# A minibinder on the helical face of a STAS/SEC14 domain

The target, a STAS/SEC14 domain-containing protein from an unclassified Maricaulis (possibly just one domain of it): MQDNRFGFRIDQDAEHGLVTQEIWGVTTPEGLADSAQALGEVCEQNRWPRILMLVSRSDARFSPAQFIAMFEGFVTAFPYVRRIAYTLDLEAHDTEQMLLDTLAWRHQIKVGFFDDVAQARRWVTAS

The starting 89-residue minibinder: NEEKVPGFRAIFKEIRPKIKRLRKRVDELEDPTARVKRLKEKIKAVGKEIEDLPPEDTPTVFEILIDFLIRLYERLEKLVDKVEEEEEE

Here is the predicted structure of the unmutated complex.
């Protein structure tokens, strides 16, 4: 049985002021925290306003409360983040979209949802 | 904000019986969609998480969870209304 091991990578696009993080595998609350810490270190250095989250290969094993706590801490620490795109299977993740919409509204951050990476990248980098 | 927690706690108490009735309506559907089933399970899980959360220690998370629960409820209610109408034909 081959497990989908947790991992992530972070790429930076200085031309567009965009940080991209891809996350894959079984994502526990510890994995969520680790990926957020790594993303935060990059955002602290560059202070760019745009994030692209590629999470379609992530098997989330954390609760809504755990995600909210991470998200709140992140956006409080990096208030210059203004636009975040998520790639995920839209049909299977409608409740995750509803949670992110709730968070986006409370923090006045533009959040977009896509099942296509190219569309997500175009949206998050648009003026 | 800790000052808003009592108001949100009252909101949760008010919506709880509505959620129970809505979950029964879902159980009575002949052919619920996958989305209806997912929303039913998410509402159950979020409601349980709110009951278990110590709001004095995490007031912002508590408030956001309740906001999320309300949105889940409203979305599920609209979907169930539509499915019930279709099944009555």
């Amino acid at each position: 049985m081959q497990d989908n091991r947790f991992g992530f990578r972070i790429d930076q696009d200085a031309e567009h002021g965009l940080v991209t993080q891809e996350i894959w595998g079984v994502t526990t609350p510890e994995g969520l925290a680790d990926s957020a810490q790594a993303l935060g270190e990059v955002c602290e250095q560059n202070r760019w306003p745009r994030i692209l989250m590629l999470v379609s290969r992530s098997d989330a094993r954390f609760s809504p409360a755990q995600f909210i706590a991470m998200f709140e801490g992140f956006v409080t620490a990096f208030p210059y983040v203004r636009r975040i795109a998520y790639t995920l299977d839209l049909e299977a993740h409608d409740t995750e979209q509803m949670l992110l919409d709730t968070l986006a509204w409370r923090h006045q951050i533009k959040v977009g949802f896509f099942d296509d990476v190219a569309q997500a990248r175009r949206w998050v980098t648009a003026s | 904000n800790e000052e808003k927690v009592p108001g949100f706690r009252a909101i949760f108490k008010e919506i709880r019986p509505k959620i129970k009735r809505l979950r029964k309506r879902v159980d009575e559907l002949e052919d619920p969609t996958a989305r209806v089933k997912r929303l039913k399970e998410k509402i159950k899980a979020v409601g349980k998480e709110i009951e278990d959360l110590p709001p004095e220690d995490t007031p912002t998370v508590f408030e956001i969870l309740i906001d999320f629960l309300i949105r889940l409820y409203e979305r599920l209610e609209k979907l169930v209304d539509k499915v019930e109408e279709e099944e009555e034909e």

The site was mostly helical. The target offered a nonpolar patch of Pro64, Ala65, Ile68, Ala69, Met98, Leu99 and Leu103, bordered by Asp94 and Thr95 at one end and Glu72 and Arg106 at the other. The binder met it with helices 2 and 3.

All structures and effects on binding here came from prediction, so they are plausible guesses rather than measurements. Each trial was made on, and compared with, the best design so far, called the reference.

## The nonpolar patch and its charged borders

Trial 1, Val61Tyr with Leu65Tyr, was predicted to be severely damaging. In the binder, Val61 had rested on the target's Ala65, Ile68 and Ala69, and Leu65 on its Pro64, Ala65 and Ile68. With the tyrosines, no reliable binding arrangement emerged, perhaps because the rings could not fit such close packing.

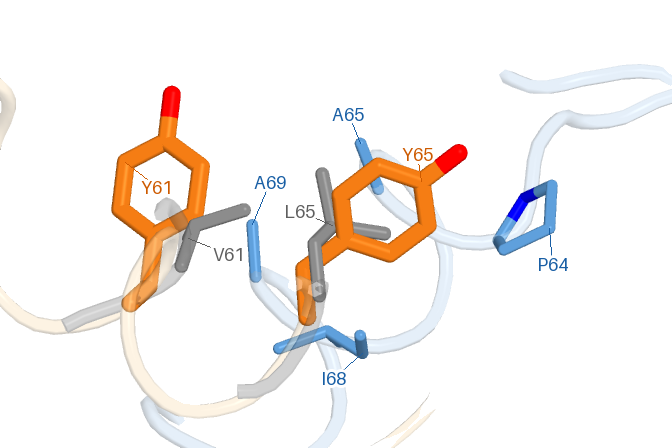
Val61Tyr and Leu65Tyr near target Pro64, Ala65, Ile68 and Ala69, with old side chains gray, new ones orange and target residues blue. Each close-up shows one of several predicted models, with close polar atoms joined by dashes; the description keeps to bonds found in a majority of the models.

Trial 2 paired Arg35Gln with Glu63Arg and came out behind in the prediction. Binder position 35 traded its salt bridge with target Asp94 for a hydrogen bond. Position 63 lost its salt bridge with target Arg106 and put a positive charge beside it, which probably caused repulsion.

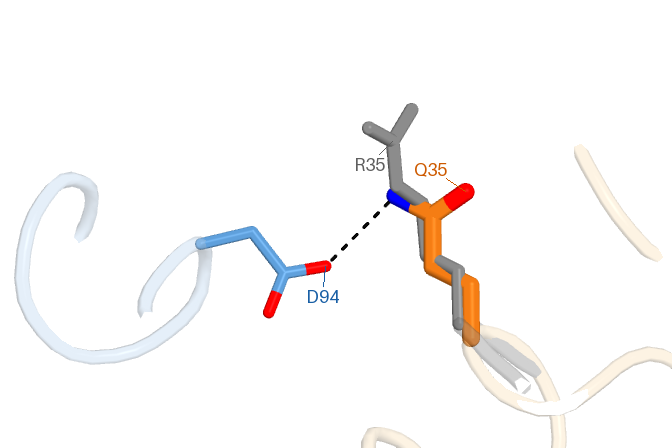
Arg35Gln beside target Asp94.

In trial 3, Lys42Met and Asp67Leu were computed to be favorable, and both entered the reference. The binder's Met42 lay against target Thr95 as the lysine had, and its Val46 gained contact with target Pro64. Leu67 gave up a salt bridge to target Arg106 and only grazed Thr102 and Trp105. Removing charges beside a nonpolar patch may have eased burial, but neither mutation was tested alone.

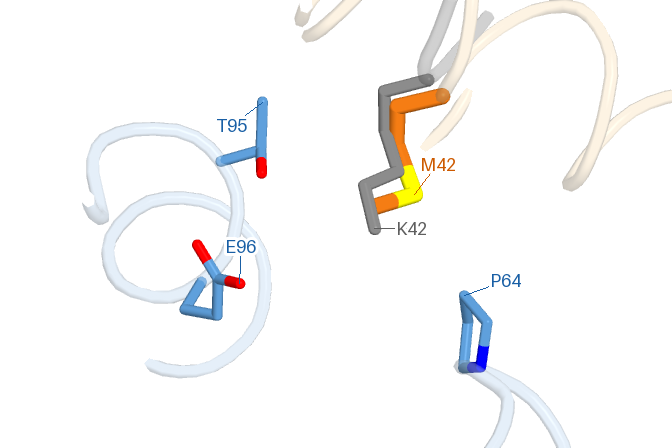
Lys42Met with target Pro64, Thr95 and Glu96.

## From target Thr95 across to Glu72

Arg35Gln, Val61Ile and Phe68Tyr, in trial 4, were predicted to be tolerated, with no clear gain, so the reference stood. The binder's Gln35 again hydrogen-bonded to target Asp94, and Ile61 kept valine's partners. Tyr68 preserved the ring's packing on target Pro64, Met98 and Leu99 while adding a hydrogen bond to the Thr95 backbone.

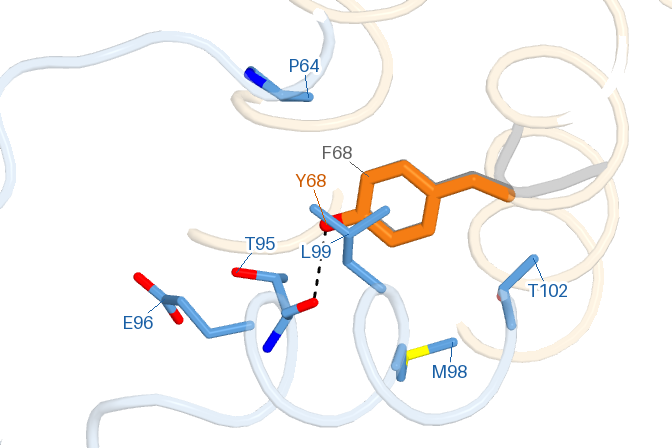
Phe68Tyr among target Pro64, Thr95, Met98 and Leu99.

Trial 5, Arg38Tyr plus Phe68Trp, was far inferior by the score. The binder's Arg38 had engaged the target's Glu91 backbone, Ala92 and Asp94, whereas tyrosine reached only Thr95. Trp68 kept the old ring's partners and added Thr95, but binder Leu39, Val46 and Ile64 each lost a contact, despite gains at Leu67 and Arg75. Lost charge pairing or an oversized ring could explain this.

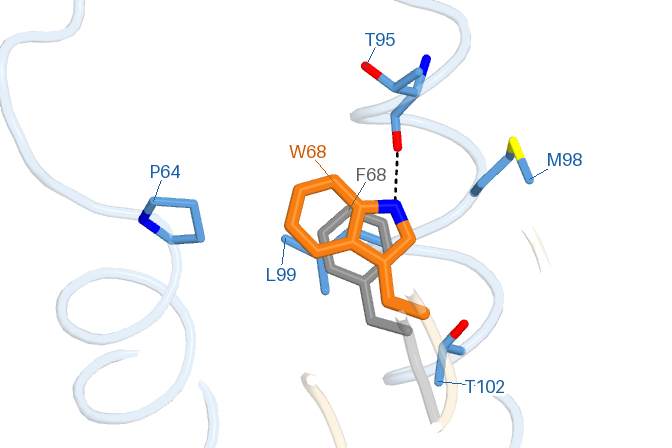
Phe68Trp among target Pro64, Thr95, Met98 and Leu99.

Trial 6 introduced Thr60Asp and Val61Ala, which were computed to be unfavorable. Binder Thr60 had leaned on target Glu72; aspartate formed a salt bridge with Arg106 but brought like charge close to that glutamate. Ala61 merely brushed target Ile68, and packing at binder Val46, Ile64 and Leu65 thinned, suggesting a looser fit.

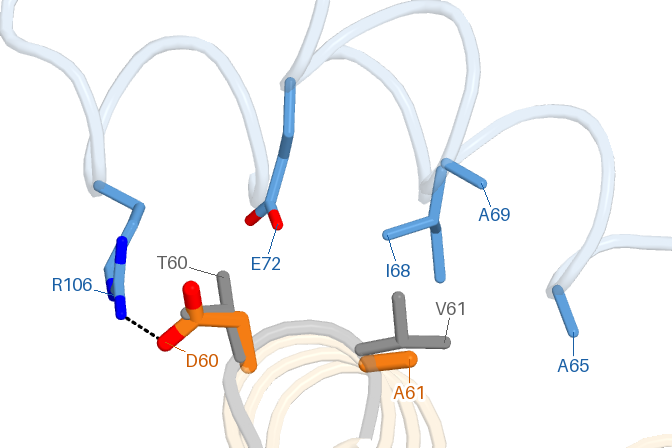
Val61Ala and Thr60Asp near target Ala65, Ile68, Ala69, Glu72 and Arg106.

Trial 7 combined Ala10Gln, Arg35Gln and Arg75Lys, came out level in the prediction, and was not kept. Binder position 10 had no lasting target contact either way, Lys75 lay on target Met98 as arginine had, and Gln35 hydrogen-bonded to Asp94. With Arg35Gln now in two neutral trials, Glu63Arg looked the likelier cause of trial 2's decline.

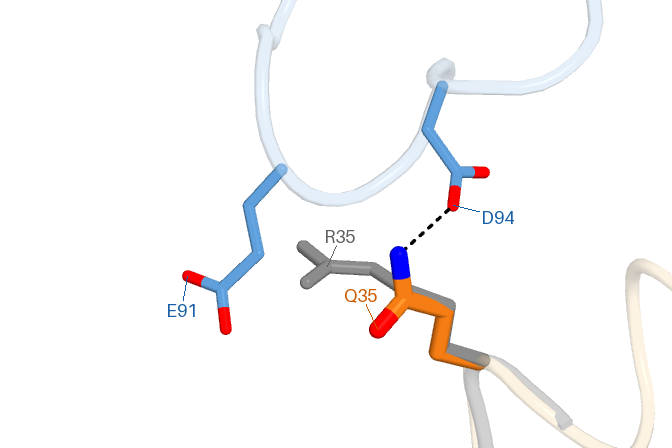
Arg35Gln near target Glu91 and Asp94.

## Along the target helix from Pro64 to Glu72

Glu49Lys, Leu65Arg and Arg75Gln made up trial 8 and fell far behind in the prediction. The binder's Glu49 had hydrogen-bonded to target Ser63 and the Ala65 backbone, its Leu65 had covered the nonpolar patch, and its Arg75 had touched target Met98. The variant could not be placed with confidence. Positive charge probably suited neither the patch nor the start of a helix, where backbone amides favor an acidic partner.

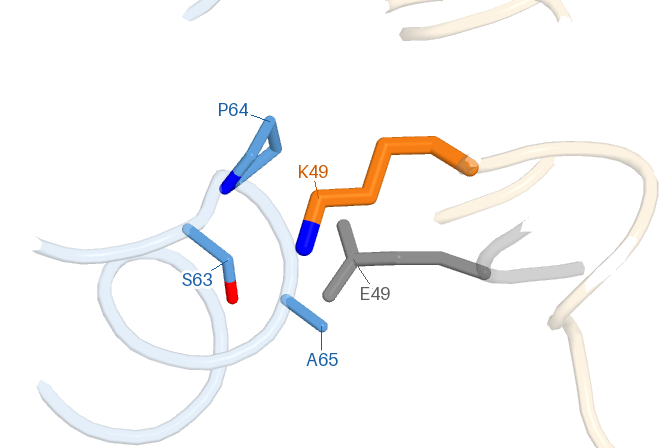
Glu49Lys, overlaid on the earlier design's pose, near target Ser63, Pro64 and Ala65.

Trial 9, with Glu49Gly, Val61Glu and Leu65Arg, was computed to be strongly unfavorable. Again the complex was too uncertain to yield contacts. Glycine removed the side chain that had bonded to target Ser63 and Ala65, and the other mutations replaced the binder's nonpolar packing around target Ile68 with charges, which are costly to bury.

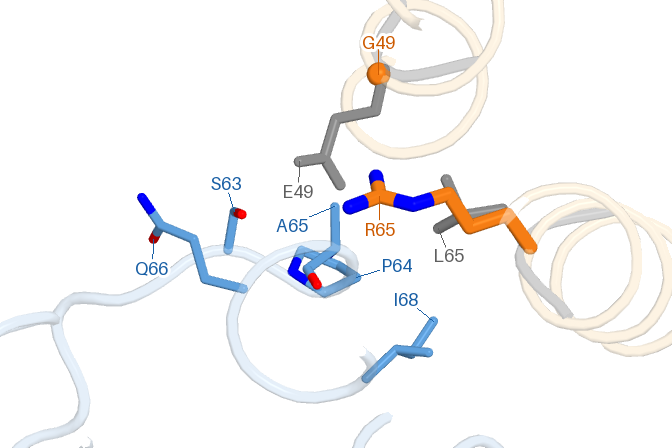
Glu49Gly and Leu65Arg, overlaid on the earlier design's pose, near target Ser63, Pro64, Ala65 and Ile68.

In trial 10, Ile64Arg, Leu67Trp and Arg71Lys were about even by the score, leaving the reference unchanged. Like isoleucine, binder Arg64 lay against target Ile68, Leu103 and Arg106. It gained a salt bridge to Glu72, possibly offset by the like charge of Arg106. The binder's Trp67 only skimmed the target, and Lys71 packed on target Thr102, where arginine had hydrogen-bonded.

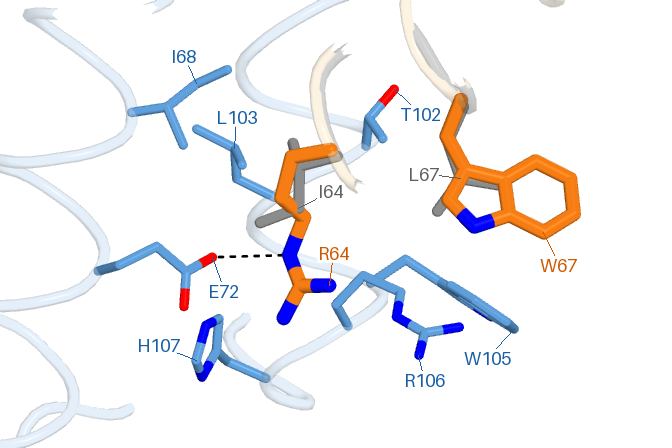
Ile64Arg and Leu67Trp near target Ile68, Glu72, Thr102 and Arg106.

## Around target Asp94, Thr95 and Met98

Trial 11, Arg38Phe with Met42Tyr, was predicted to be highly damaging. Binder Phe38 kept none of arginine's contacts, including the salt bridge to target Asp94, and Tyr42 scarcely reached target Thr95, on which methionine had packed. The binder shifted, losing packing at Arg35, Leu39 and Val46. As in trial 5, a ring seemed a poor substitute for a charge facing this acidic edge.

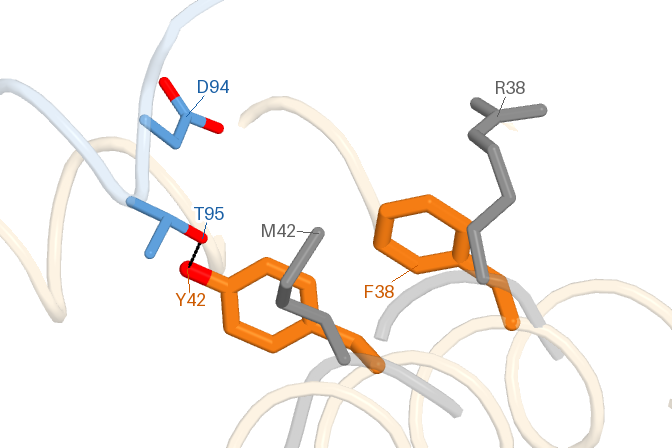
Arg38Phe and Met42Tyr near target Asp94 and Thr95, with the old binder overlaid on the new pose.

Leu67Ala and Phe68Ser, in trial 12, came out far behind in the prediction. No dependable complex was found. Binder Leu67 had made only glancing contact, so the likelier loss was the ring that had spanned target Pro64, Met98 and Leu99.

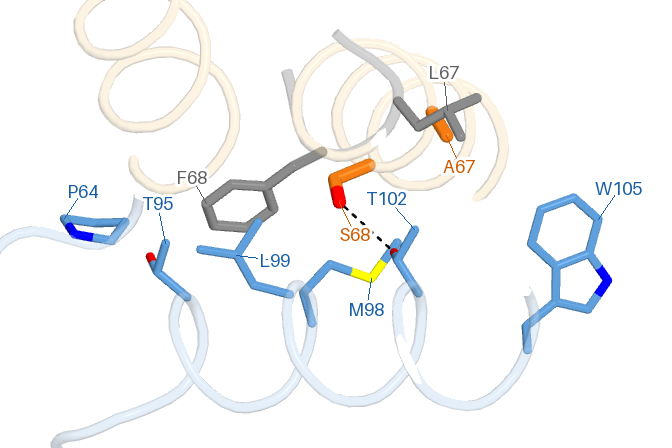
Phe68Ser and Leu67Ala near target Pro64, Met98, Leu99, Thr102 and Trp105.

Trial 13 joined Phe68Asn to Arg75Tyr and was markedly inferior by the score. The binder's Tyr75 stayed on target Met98, but Asn68 retained only Leu99 of the ring's partners, and binder Leu72 lost target Thr95. A small polar side chain apparently left this surface poorly covered.

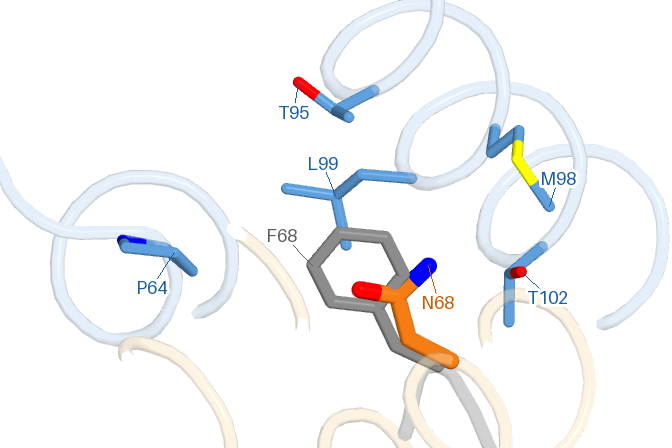
Phe68Asn among target Pro64, Thr95, Met98 and Leu99.

In trial 14, Arg38Lys, Leu39Phe and Leu72Phe were computed to be very unfavorable. Binder Lys38 kept the salt bridge to target Asp94, with its hydrogen bond moving from the Glu91 backbone to that of Ala92. Phe39 spread from target Thr95 onto Asp94 and Met98, while Phe72 kept leucine's partners, Thr95 and Met98. Binder Arg35 and Val46 lost packing, hinting at crowding, but the contacts did not fully explain so large a drop.

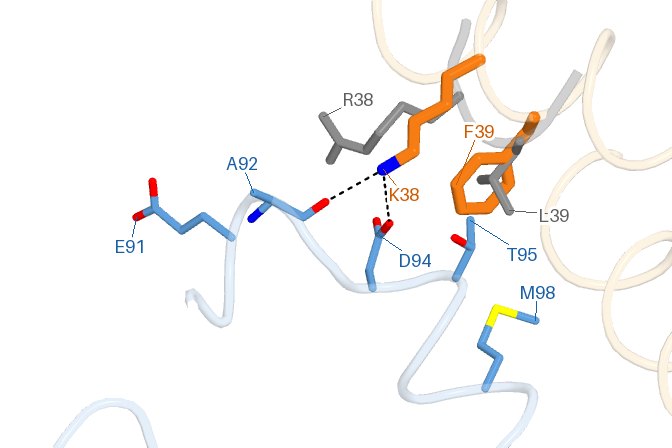
Arg38Lys and Leu39Phe near target Glu91, Ala92, Asp94, Thr95 and Met98.

## Binder helix 3 and its neighbors

Trial 15 brought Leu65Asp and Arg71Tyr, predicted together to be severely damaging. The binder's position was left uncertain. Its Arg71 had hydrogen-bonded to target Thr102, but the stronger suspect was aspartate replacing leucine against target Pro64, Ala65 and Ile68, where a charge would be poorly solvated.

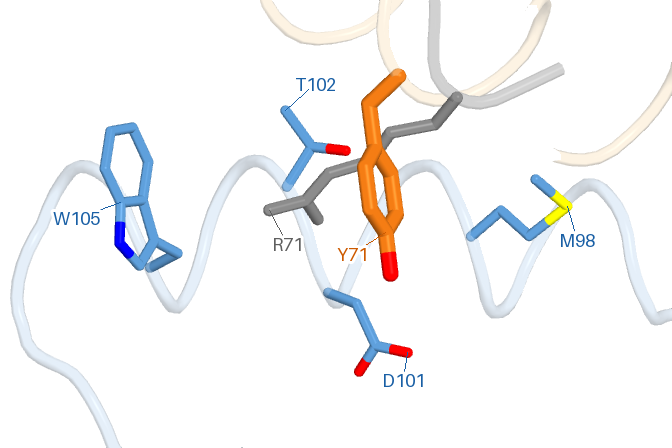
Arg71Tyr, overlaid on the earlier design's pose, near target Met98, Asp101, Thr102 and Trp105.

Leu39Ala with Leu72Tyr, trial 16, finished far behind in the prediction. Binder Ala39 no longer held contact with target Thr95. Tyr72 kept leucine's packing and added a hydrogen bond to that threonine, but binder Phe68 lost target Pro64. Together with trial 14, this suggested that leucine's size suited binder positions 39 and 72.

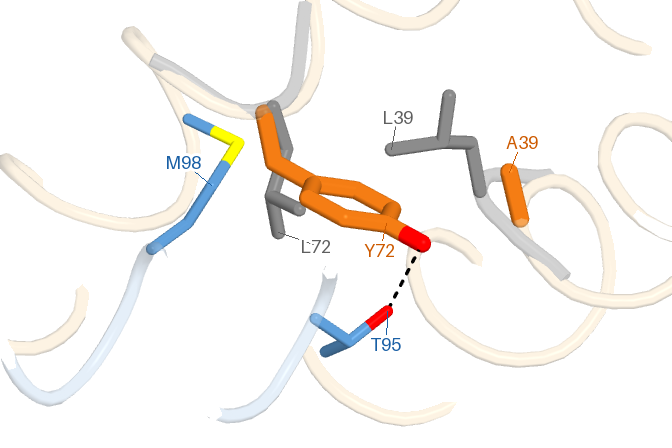
Leu72Tyr and Leu39Ala near target Thr95 and Met98.

Trial 17, comprising Leu39Gln, Leu65Asn and Phe68Asn, was far inferior by the score. No credible binding geometry remained. Polar amides had replaced binder side chains covering target Thr95 and the patch from Pro64 to Leu99, presumably removing much of the hydrophobic drive to associate.

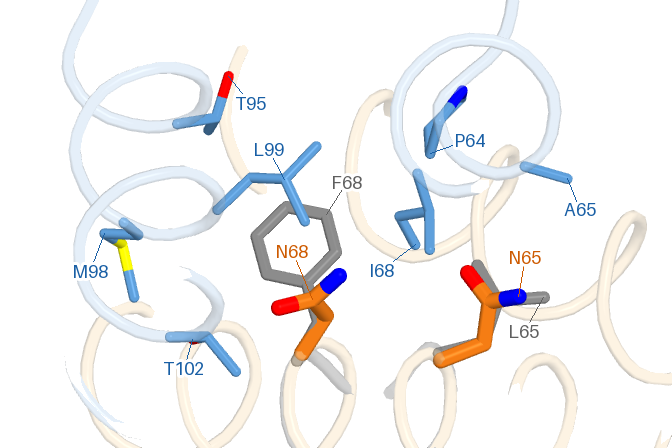
Phe68Asn and Leu65Asn, overlaid on the earlier design's pose, near target Pro64, Ala65, Ile68, Met98 and Leu99.

In trial 18, Thr60Ser, Ile64Ser and Phe68Tyr were predicted to be advantageous and were kept. Binder Ser60 replaced packing on target Glu72 with a hydrogen bond, and its backbone bonded to Arg106. Ser64 lost target Leu103 but kept Ile68 and hydrogen-bonded to both Glu72 and Arg106. Tyr68 again added a bond to the target's Thr95 backbone, while binder Glu63 and Leu67 gained packing on target Arg106. Neutral hydroxyls may suit these opposite charges by bonding without repelling either, although no mutation was isolated.

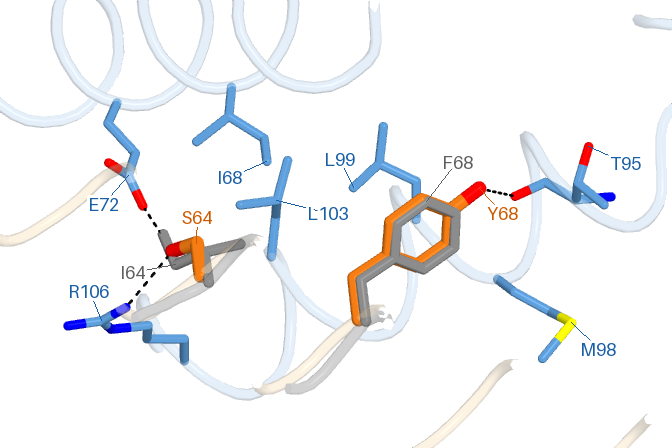
Phe68Tyr and Ile64Ser near target Ile68, Glu72, Thr95, Met98, Leu99 and Arg106.

## The interface as a whole

The best design carried Lys42Met, Thr60Ser, Ile64Ser, Asp67Leu and Phe68Tyr. It was far superior to the start by the score, with a confidently predicted interface.

Its sequence: NEEKVPGFRAIFKEIRPKIKRLRKRVDELEDPTARVKRLKEMIKAVGKEIEDLPPEDTPSVFESLILYLIRLYERLEKLVDKVEEEEEE

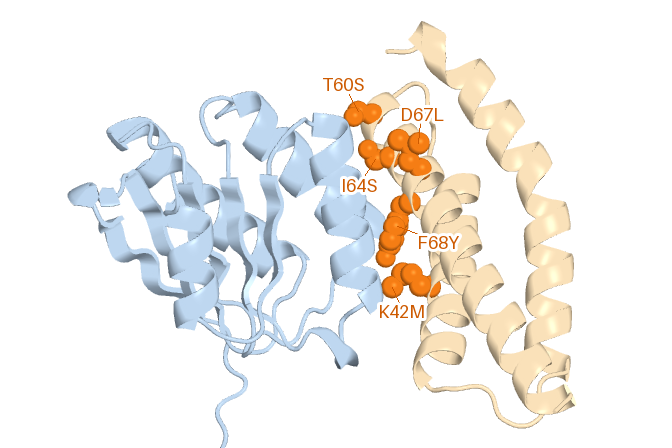
The final complex, with the target pale blue, the binder pale orange and side chains that differ from the start as orange spheres.

Although mutations always came in groups, the predictions favored a closely fitted nonpolar center. That meant valine or isoleucine at binder position 61 and leucine at 65 against target Ala65 and Ile68, and phenylalanine or tyrosine at 68 over target Pro64, Met98 and Leu99. Around target Thr95, they favored binder leucines at 39 and 72, with methionine at 42.

At the borders, the predictions favored matched polar groups: binder Arg38 toward target Asp94, Glu49 toward Ser63 and the Ala65 backbone, Glu63 toward Arg106, and serines at 60 and 64 by the Glu72 and Arg106 pair. Binder positions 35, 67, 71 and 75 appeared more forgiving.

The changes to avoid, by these predictions, were charged, polar or aromatic replacements for binder Leu65, small polar residues or tryptophan at 68, rings at 38, 39 or 72, alanine at 39 or 61, and like charges facing target Glu72 or Arg106 without a compensating gain.